# Editing a nanobody against Corynebacterium Fic

The target is the cell filamentation protein Fic from Corynebacterium.

Target sequence: MTPEQLLLVAREFCAQHKVTVTNFGALVAAASLSTAKMEGIAIHGNRVQAARAMRDLLVAYPALNAHNDAFATVCARVYMEIEDRLSLR

Starting nanobody, numbered sequentially: QVQLVESGGGLVQAGGSLRLSCAASGLTSIIFRLGWFRQAPGKEREFVAAITYSGRTYYADSVKGRFTISRDNSKNTQYLQMNSLKPEDTAVYYCAARSLVTGYGVDEADYWGQGTQVTVSS

Folding the sequences together gives this model.
């Protein structure tokens, strides 16, 4: 997930919950964590581990002025849907 | 403002094909699952198909193998290719969108189009 994609999620969440982004660095960090690699090797074993890591980061390092636990859950939900591979039918 | 506009409905003979289109506006495509529902006269609205941003697809058992859903994220548009049509496919077909901010249900929707009539004659 890119920082730009995560910002789109944040904008929709903020509109629905009447909150604001107060820390854009948290969005960049969470998005970067979701695709993080060390020595060319992904640091997460699977999509679920990456989604959980991103959620936990956003709980610990809030991006919004309120509702960050709910926002972190939504971000993980969106991550799971967009990082799912296309079905070959 | 979210708006969903269907097109492509009409009259077709059994065994024929139709392609429905739905143009969406006011959506941030990454957070919306798109889909189709249908309602025949005197029946409840039923799920037909859904597609995720990444292209994962879901179908009702009654249409599997005959209908194909697709989406073009750059145009914020989805399509339903309906092949081997049967008289029982006759219904009003609704374009639908589900916000992932509210939940994950494949058979649920937050936004609806006005519908397009599909009639399959014997």
């Amino acid at each position: 997930m890119t920082p730009e994609q995560l910002l789109l999620v944040a904008r929709e969440f903020c509109a629905q919950h009447k909150v604001t982004v107060t820390n854009f660095g948290a969005l960049v960090a969470a998005a970067s964590l979701s695709t993080a690699k060390m020595e060319g090797i992904a640091i997460h074993g699977n999509r679920v581990q990456a989604a959980r890591a991103m959620r936990d980061l956003l709980v610990a390092y809030p991006a919004l002025n309120a509702h960050n636990d709910a926002f972190a859950t939504v971000c993980a939900r969106v991550y799971m849907e967009i990082e799912d591979r296309l079905s070959l039918r | 403002q979210v708006q969903l506009v269907e097109s492509g409905g009409g009259l077709v003979q059994a065994g024929g094909s139709l392609r429905l289109s739905c143009a969406a506006s006011g959506l941030t495509s990454i957070i919306f699952r798109l889909g189709w529902f249908r309602q025949a006269p005197g029946k409840e609205r039923e799920f037909v198909a859904a597609i995720t941003y990444s292209g994962r697809t879901y179908y009702a058992d009654s249409v599997k193998g005959r209908f194909t859903i697709s989406r073009d994220n750059s145009k914020n548009t989805q399509y339903l290719q309906m092949n081997s049509l049967k008289p029982e496919d006759t219904a009003v077909y609704y374009c639908a969108a589900r916000s992932l901010v509210t939940g994950y249900g494949v058979d649920e929707a937050d936004y609806w189009g006005q519908g397009t009539q599909v009639t399959v004659s014997s």

All structures and outcomes here are computed predictions, with nothing measured at the bench.

## Design 1

The edit p.Leu100Phe, in CDR3, is inferior to the starting nanobody by the score. Binder Leu100 rests against target Val78 and Glu81, and its backbone hydrogen-bonds to target Arg77. With phenylalanine, the complex cannot be modelled reliably, perhaps because the ring does not fit against this helix.

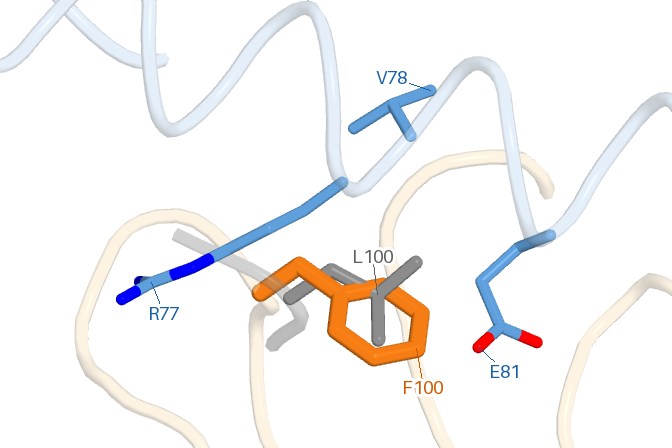
The edit p.Leu100Phe, with the old side chain gray, the new one orange, and target Arg77, Val78 and Glu81 blue. The close-ups each come from a single predicted structure, whose polar contacts are dashed; some don't hold up in repeat predictions, and the text doesn't count them.

## Design 2

In CDR3, p.Val101Leu comes out level in the prediction. Leucine keeps valine's contacts with target Phe13, Gln16 and Val74 and adds Glu12. Binder Thr28 also gains target Glu12, while binder Ile31 loses target Val78. These shifts may cancel, and valine stays.

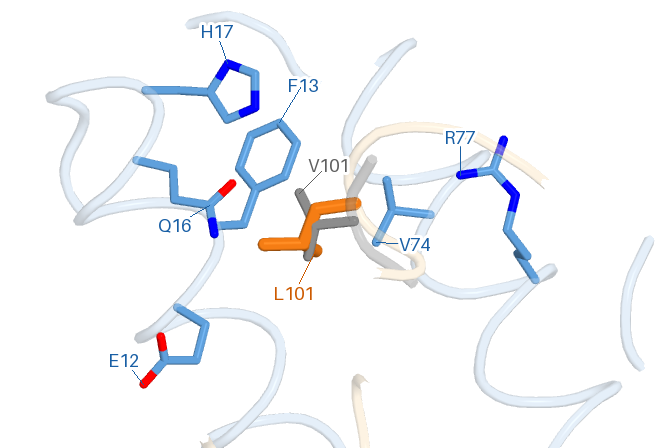
The edit p.Val101Leu beside target Glu12, Phe13, Gln16 and Val74.

## Design 3

The calculation disfavors p.Leu100His. Leucine's packing against target Val78 and Glu81 gives way to an uncertain placement of the binder. Since both a polar and a nonpolar ring fall behind, the site probably prefers an aliphatic shape.

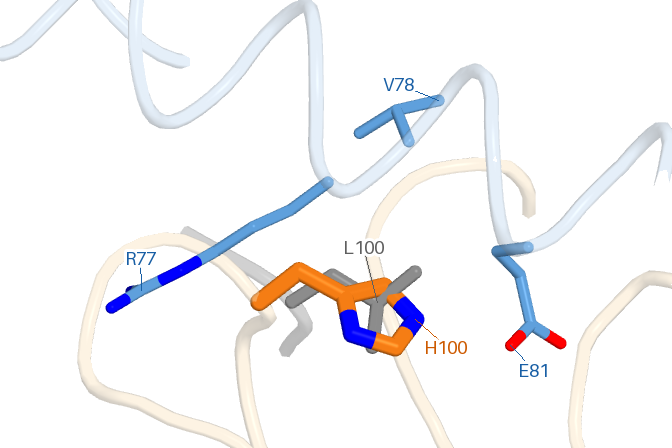
The edit p.Leu100His with target Arg77, Val78 and Glu81.

## Design 4

In CDR1, p.Ile31Arg is a predicted loss. Isoleucine touches target Val9, Glu12 and Val78, whereas arginine yields no dependable structure. Although it could in principle pair with Glu12, a long, charged side chain likely suits the two valines poorly.

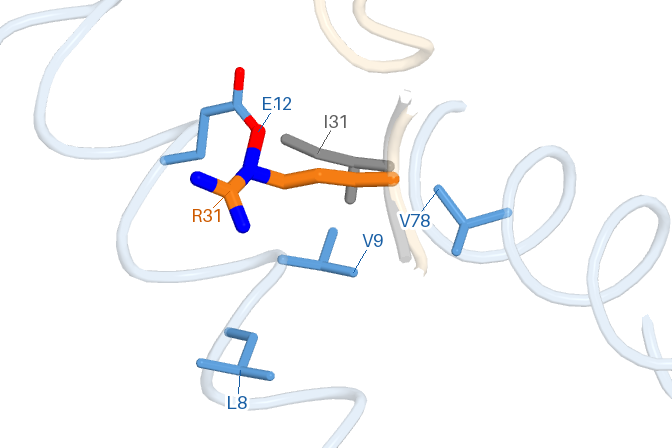
The edit p.Ile31Arg among target Leu8, Val9, Glu12 and Val78.

## Design 5

The CDR1 edit p.Thr28Ile roughly ties with the running best. Either side chain lies against target Leu8. Elsewhere, binder Arg33 gains packing with target Glu81, and binder Ile31 loses target Val78. Extra hydrophobicity brings no evident benefit, so threonine stays.

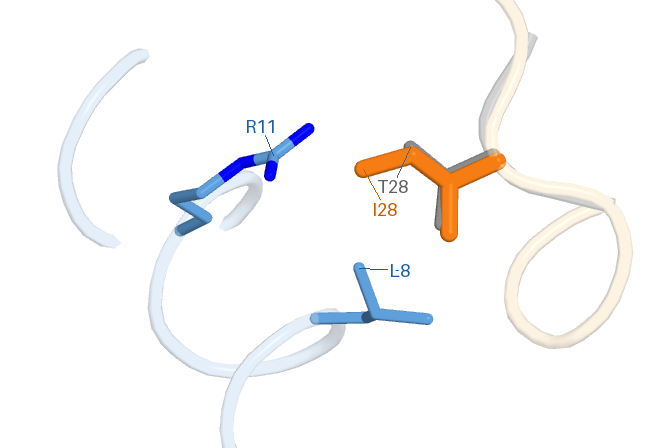
The edit p.Thr28Ile near target Leu8 and Arg11.

## Design 6

With p.Arg33Glu in CDR1, the design comes out behind in the prediction. Arginine forms a salt bridge with target Glu81, and glutamate leaves the binder without a trustworthy placement. The reversal presumably turns attraction into repulsion.

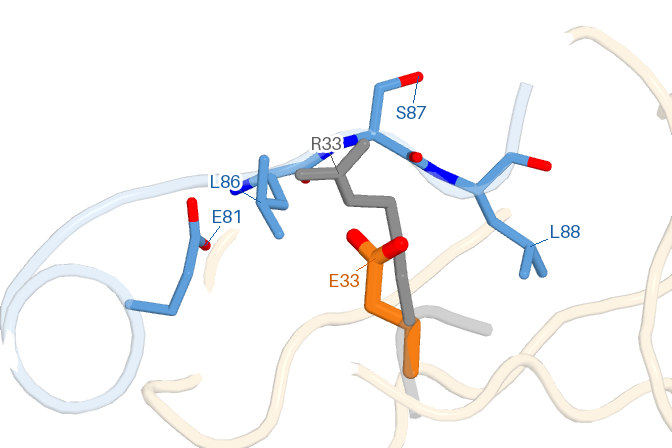
The edit p.Arg33Glu with target Glu81, Leu86, Ser87 and Leu88.

## Design 7

The calculation is indifferent to p.Tyr104Lys in CDR3. Tyrosine leans on target Arg77 and hydrogen-bonds to its backbone, while lysine makes no lasting contact, which suggests those interactions contribute little. The starting nanobody remains the running best.

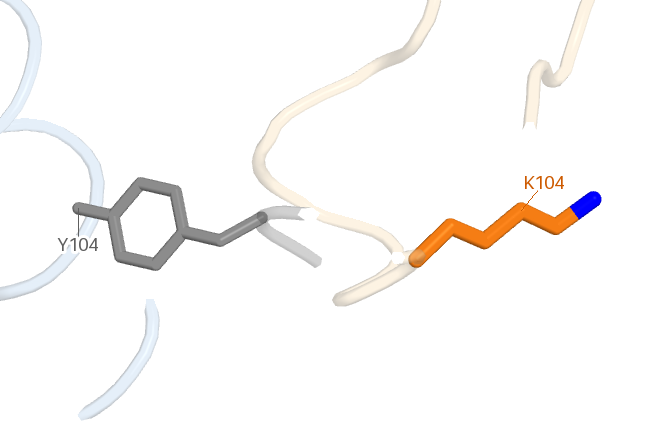
The edit p.Tyr104Lys, with the old binder overlaid on the new pose and no target residue near enough to draw.

## Design 8

In CDR1, p.Ile30Phe is a predicted gain. Isoleucine reaches target Gln5 and Ile82, and phenylalanine also covers Leu8 and Val78. Binder Ile31 gives up target Val78, and binder Ser54 trades its hydrogen bond to the target Glu81 backbone for packing against Asp84. The broad ring appears to fill a largely hydrophobic patch more completely. This design becomes the running best.

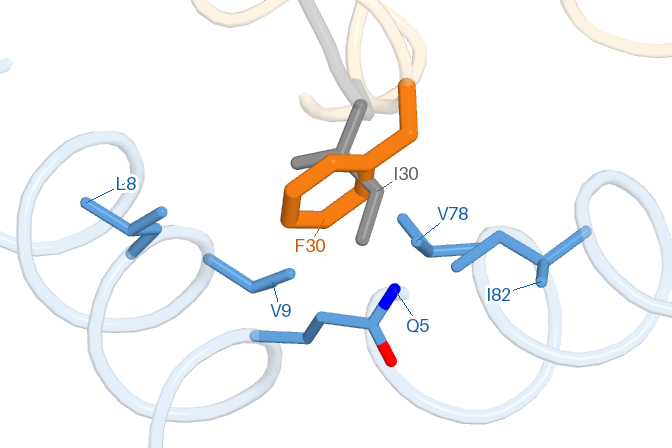
The edit p.Ile30Phe among target Gln5, Leu8, Val9, Val78 and Ile82.

## Design 9

Adding p.Ile31Leu gives a design that is superior by the score. In the running best, isoleucine touches target Val9 and Glu12, whereas leucine touches Val9 and Val78. Binder Ser54 regains its bond to the target Glu81 backbone, though binder Leu100 loses packing with target Arg77. Branching farther from the backbone may help leucine reach both valines. The edit is kept.

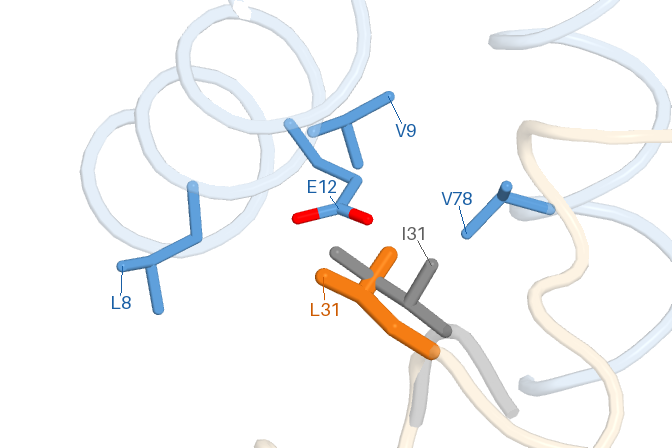
The edit p.Ile31Leu beside target Leu8, Val9, Glu12 and Val78.

## Design 10

The edit p.Leu31Val comes out far behind in the prediction. Valine loses target Val9 and Val78 and touches only Glu12. Binder Ser54 also exchanges its bonds to the target backbone at Glu81 and Asp84 for one to the Asp84 side chain. Valine seems too short for the hydrophobic patch, and leucine stays.

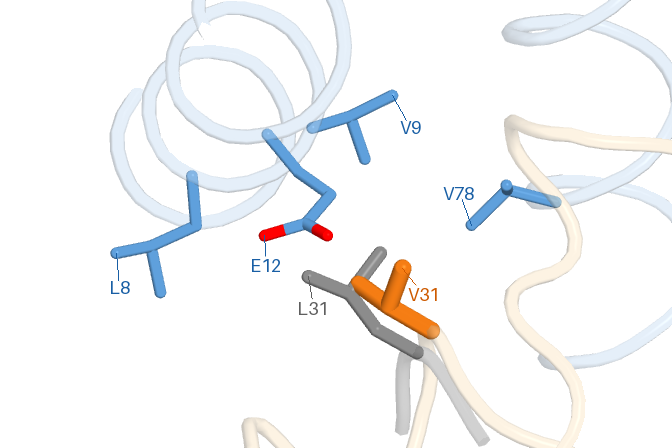
The edit p.Leu31Val with target Leu8, Val9, Glu12 and Val78.

## Design 11

In CDR2, p.Ser54Gln is favored by the calculation. Serine hydrogen-bonds to the target backbone at Glu81 and Asp84. Glutamine bonds to the Ile82 backbone instead, keeps the packing with Asp84 and also lies against Ile82. Its length probably lets it cover more surface where the target helix gives way to a loop. The edit is carried forward.

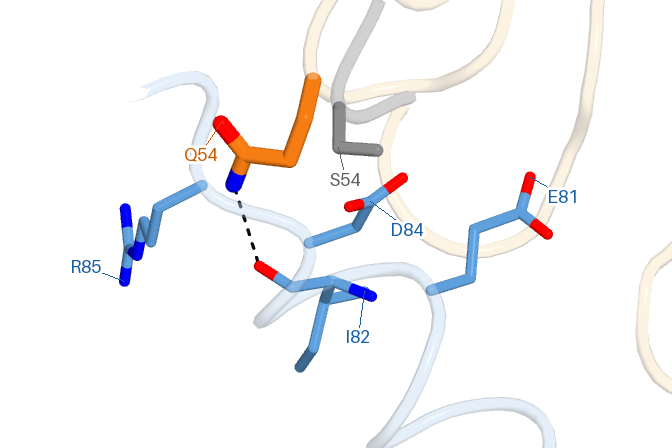
The edit p.Ser54Gln near target Glu81, Ile82, Asp84 and Arg85.

## Design 12

With p.Phe32Tyr in CDR1, the design comes out ahead in the prediction. Phenylalanine has no persistent contact, but tyrosine sits against target Glu12 and hydrogen-bonds to it. Binder Leu31 now touches that glutamate too. The added hydroxyl, a good donor for a carboxylate, is the likely cause. Tyrosine joins the running best.

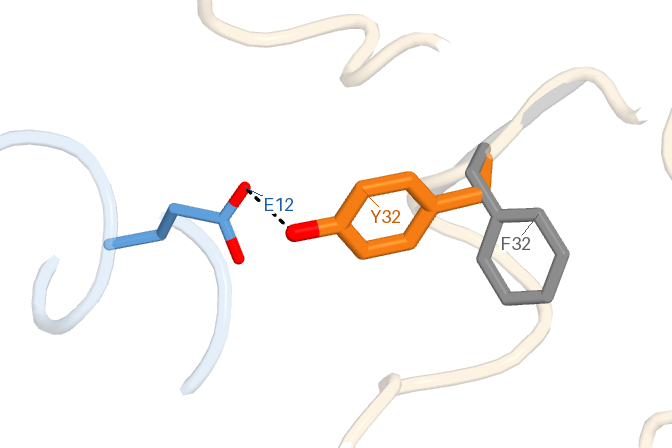
The edit p.Phe32Tyr beside target Glu12.

## Design 13

The CDR2 edit p.Thr52Tyr is a large predicted loss. Both residues touch target Glu81, but with tyrosine, binder Arg33 loses its salt bridge and packing there, and binder Gln54 loses target Asp84. The bulky ring may crowd out Arg33, and a new bridge from binder Arg56 to target Glu81 evidently does not compensate. Threonine stays.

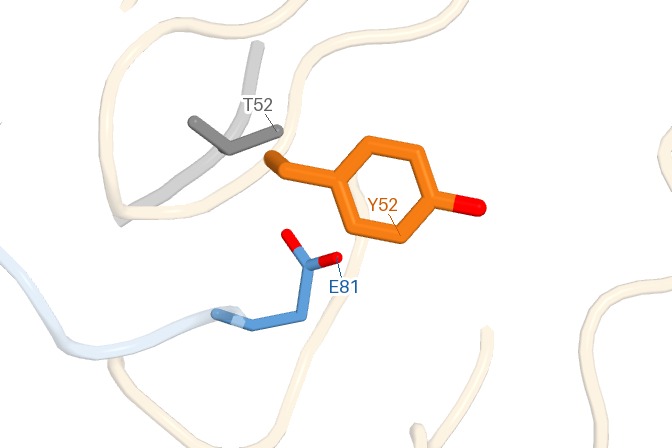
The edit p.Thr52Tyr beside target Glu81.

## Design 14

By the score, p.Phe30Leu is inferior to the running best. Phenylalanine now spans target Gln5, Leu8, Val9, Val78 and Ile82, of which leucine retains only Gln5 and Ile82. Binder Leu31 also shifts from target Val78 to Leu8. The smaller side chain seems to underfill the patch, as isoleucine does.

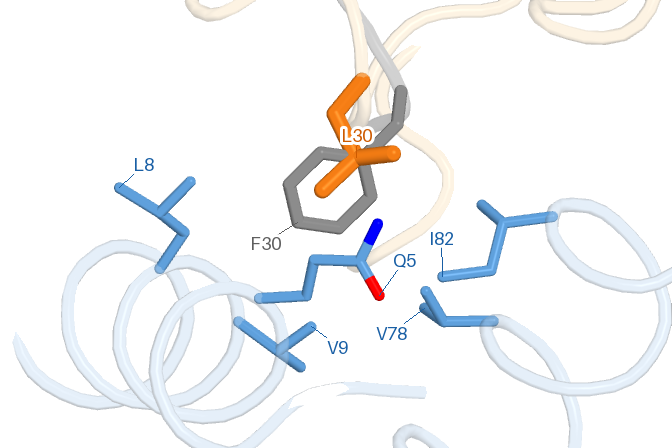
The edit p.Phe30Leu among target Gln5, Leu8, Val9, Val78 and Ile82.

## Design 15

The edit p.Gln54Gly is disfavored by the calculation. Glutamine's hydrogen bond and packing disappear, and glycine only grazes target Glu81, Asp84 and Ser87. Binder Arg33 loses packing with target Glu81, and binder Thr102 its hydrogen bond to target Gln16. Removing the side chain may also loosen CDR2. Glutamine stays.

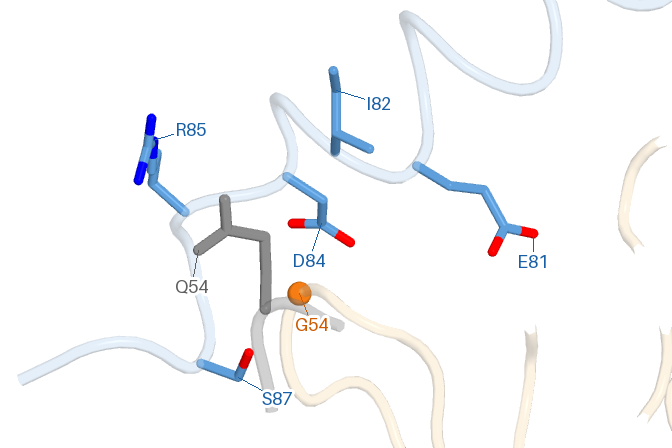
The edit p.Gln54Gly with target Glu81, Ile82, Asp84 and Ser87.

## Design 16

With p.Phe30Met, the design comes out behind in the prediction. Methionine keeps target Gln5, Leu8 and Ile82 but misses Val9 and Val78. A flexible hydrophobic chain apparently cannot replace the ring's breadth, so phenylalanine stays.

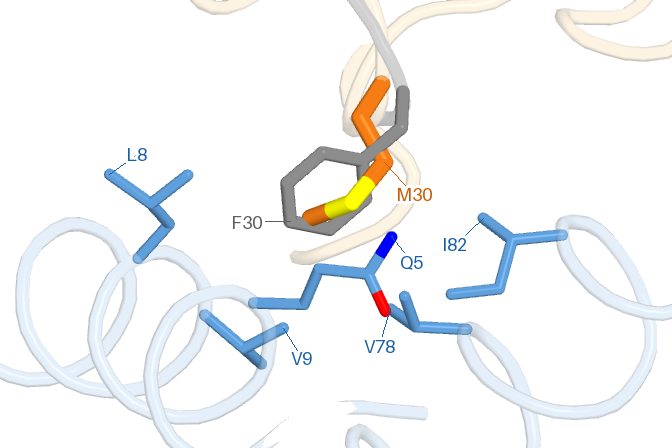
The edit p.Phe30Met among target Gln5, Leu8, Val9, Val78 and Ile82.

## What this target wants from a binder

Design 12 is the overall best, far ahead of the start in the prediction. It carries p.Ile30Phe, p.Ile31Leu, p.Phe32Tyr and p.Ser54Gln.

Final sequence: QVQLVESGGGLVQAGGSLRLSCAASGLTSFLYRLGWFRQAPGKEREFVAAITYQGRTYYADSVKGRFTISRDNSKNTQYLQMNSLKPEDTAVYYCAARSLVTGYGVDEADYWGQGTQVTVSS

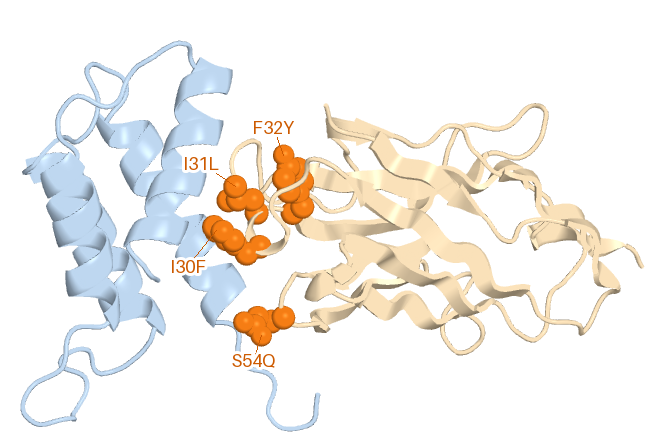
The whole final complex, with the target pale blue, the binder pale orange and side chains that differ from the start as orange spheres.

The predictions favor hydrophobic coverage of the helical surface around target Leu8, Val9, Val78 and Ile82, with an aromatic ring at binder position 30 and leucines at 31 and 100. Binder Val101 extends this coverage to target Phe13 and Val74.

Around that patch, they favor matched polar partners: binder Tyr32 for target Glu12, binder Arg33 for target Glu81, and binder Gln54 for the target Ile82 backbone. Binder Arg56 forms a modelled salt bridge with target Asp84, though no edit tests it. Binder positions 28, 101 and 104 tolerate the replacements tried without gaining from them.

On the binder, the predictions argue against non-aromatic replacements at 30, a short or charged residue at 31, an acid at 33, glycine at 54, and rings at 52 or 100.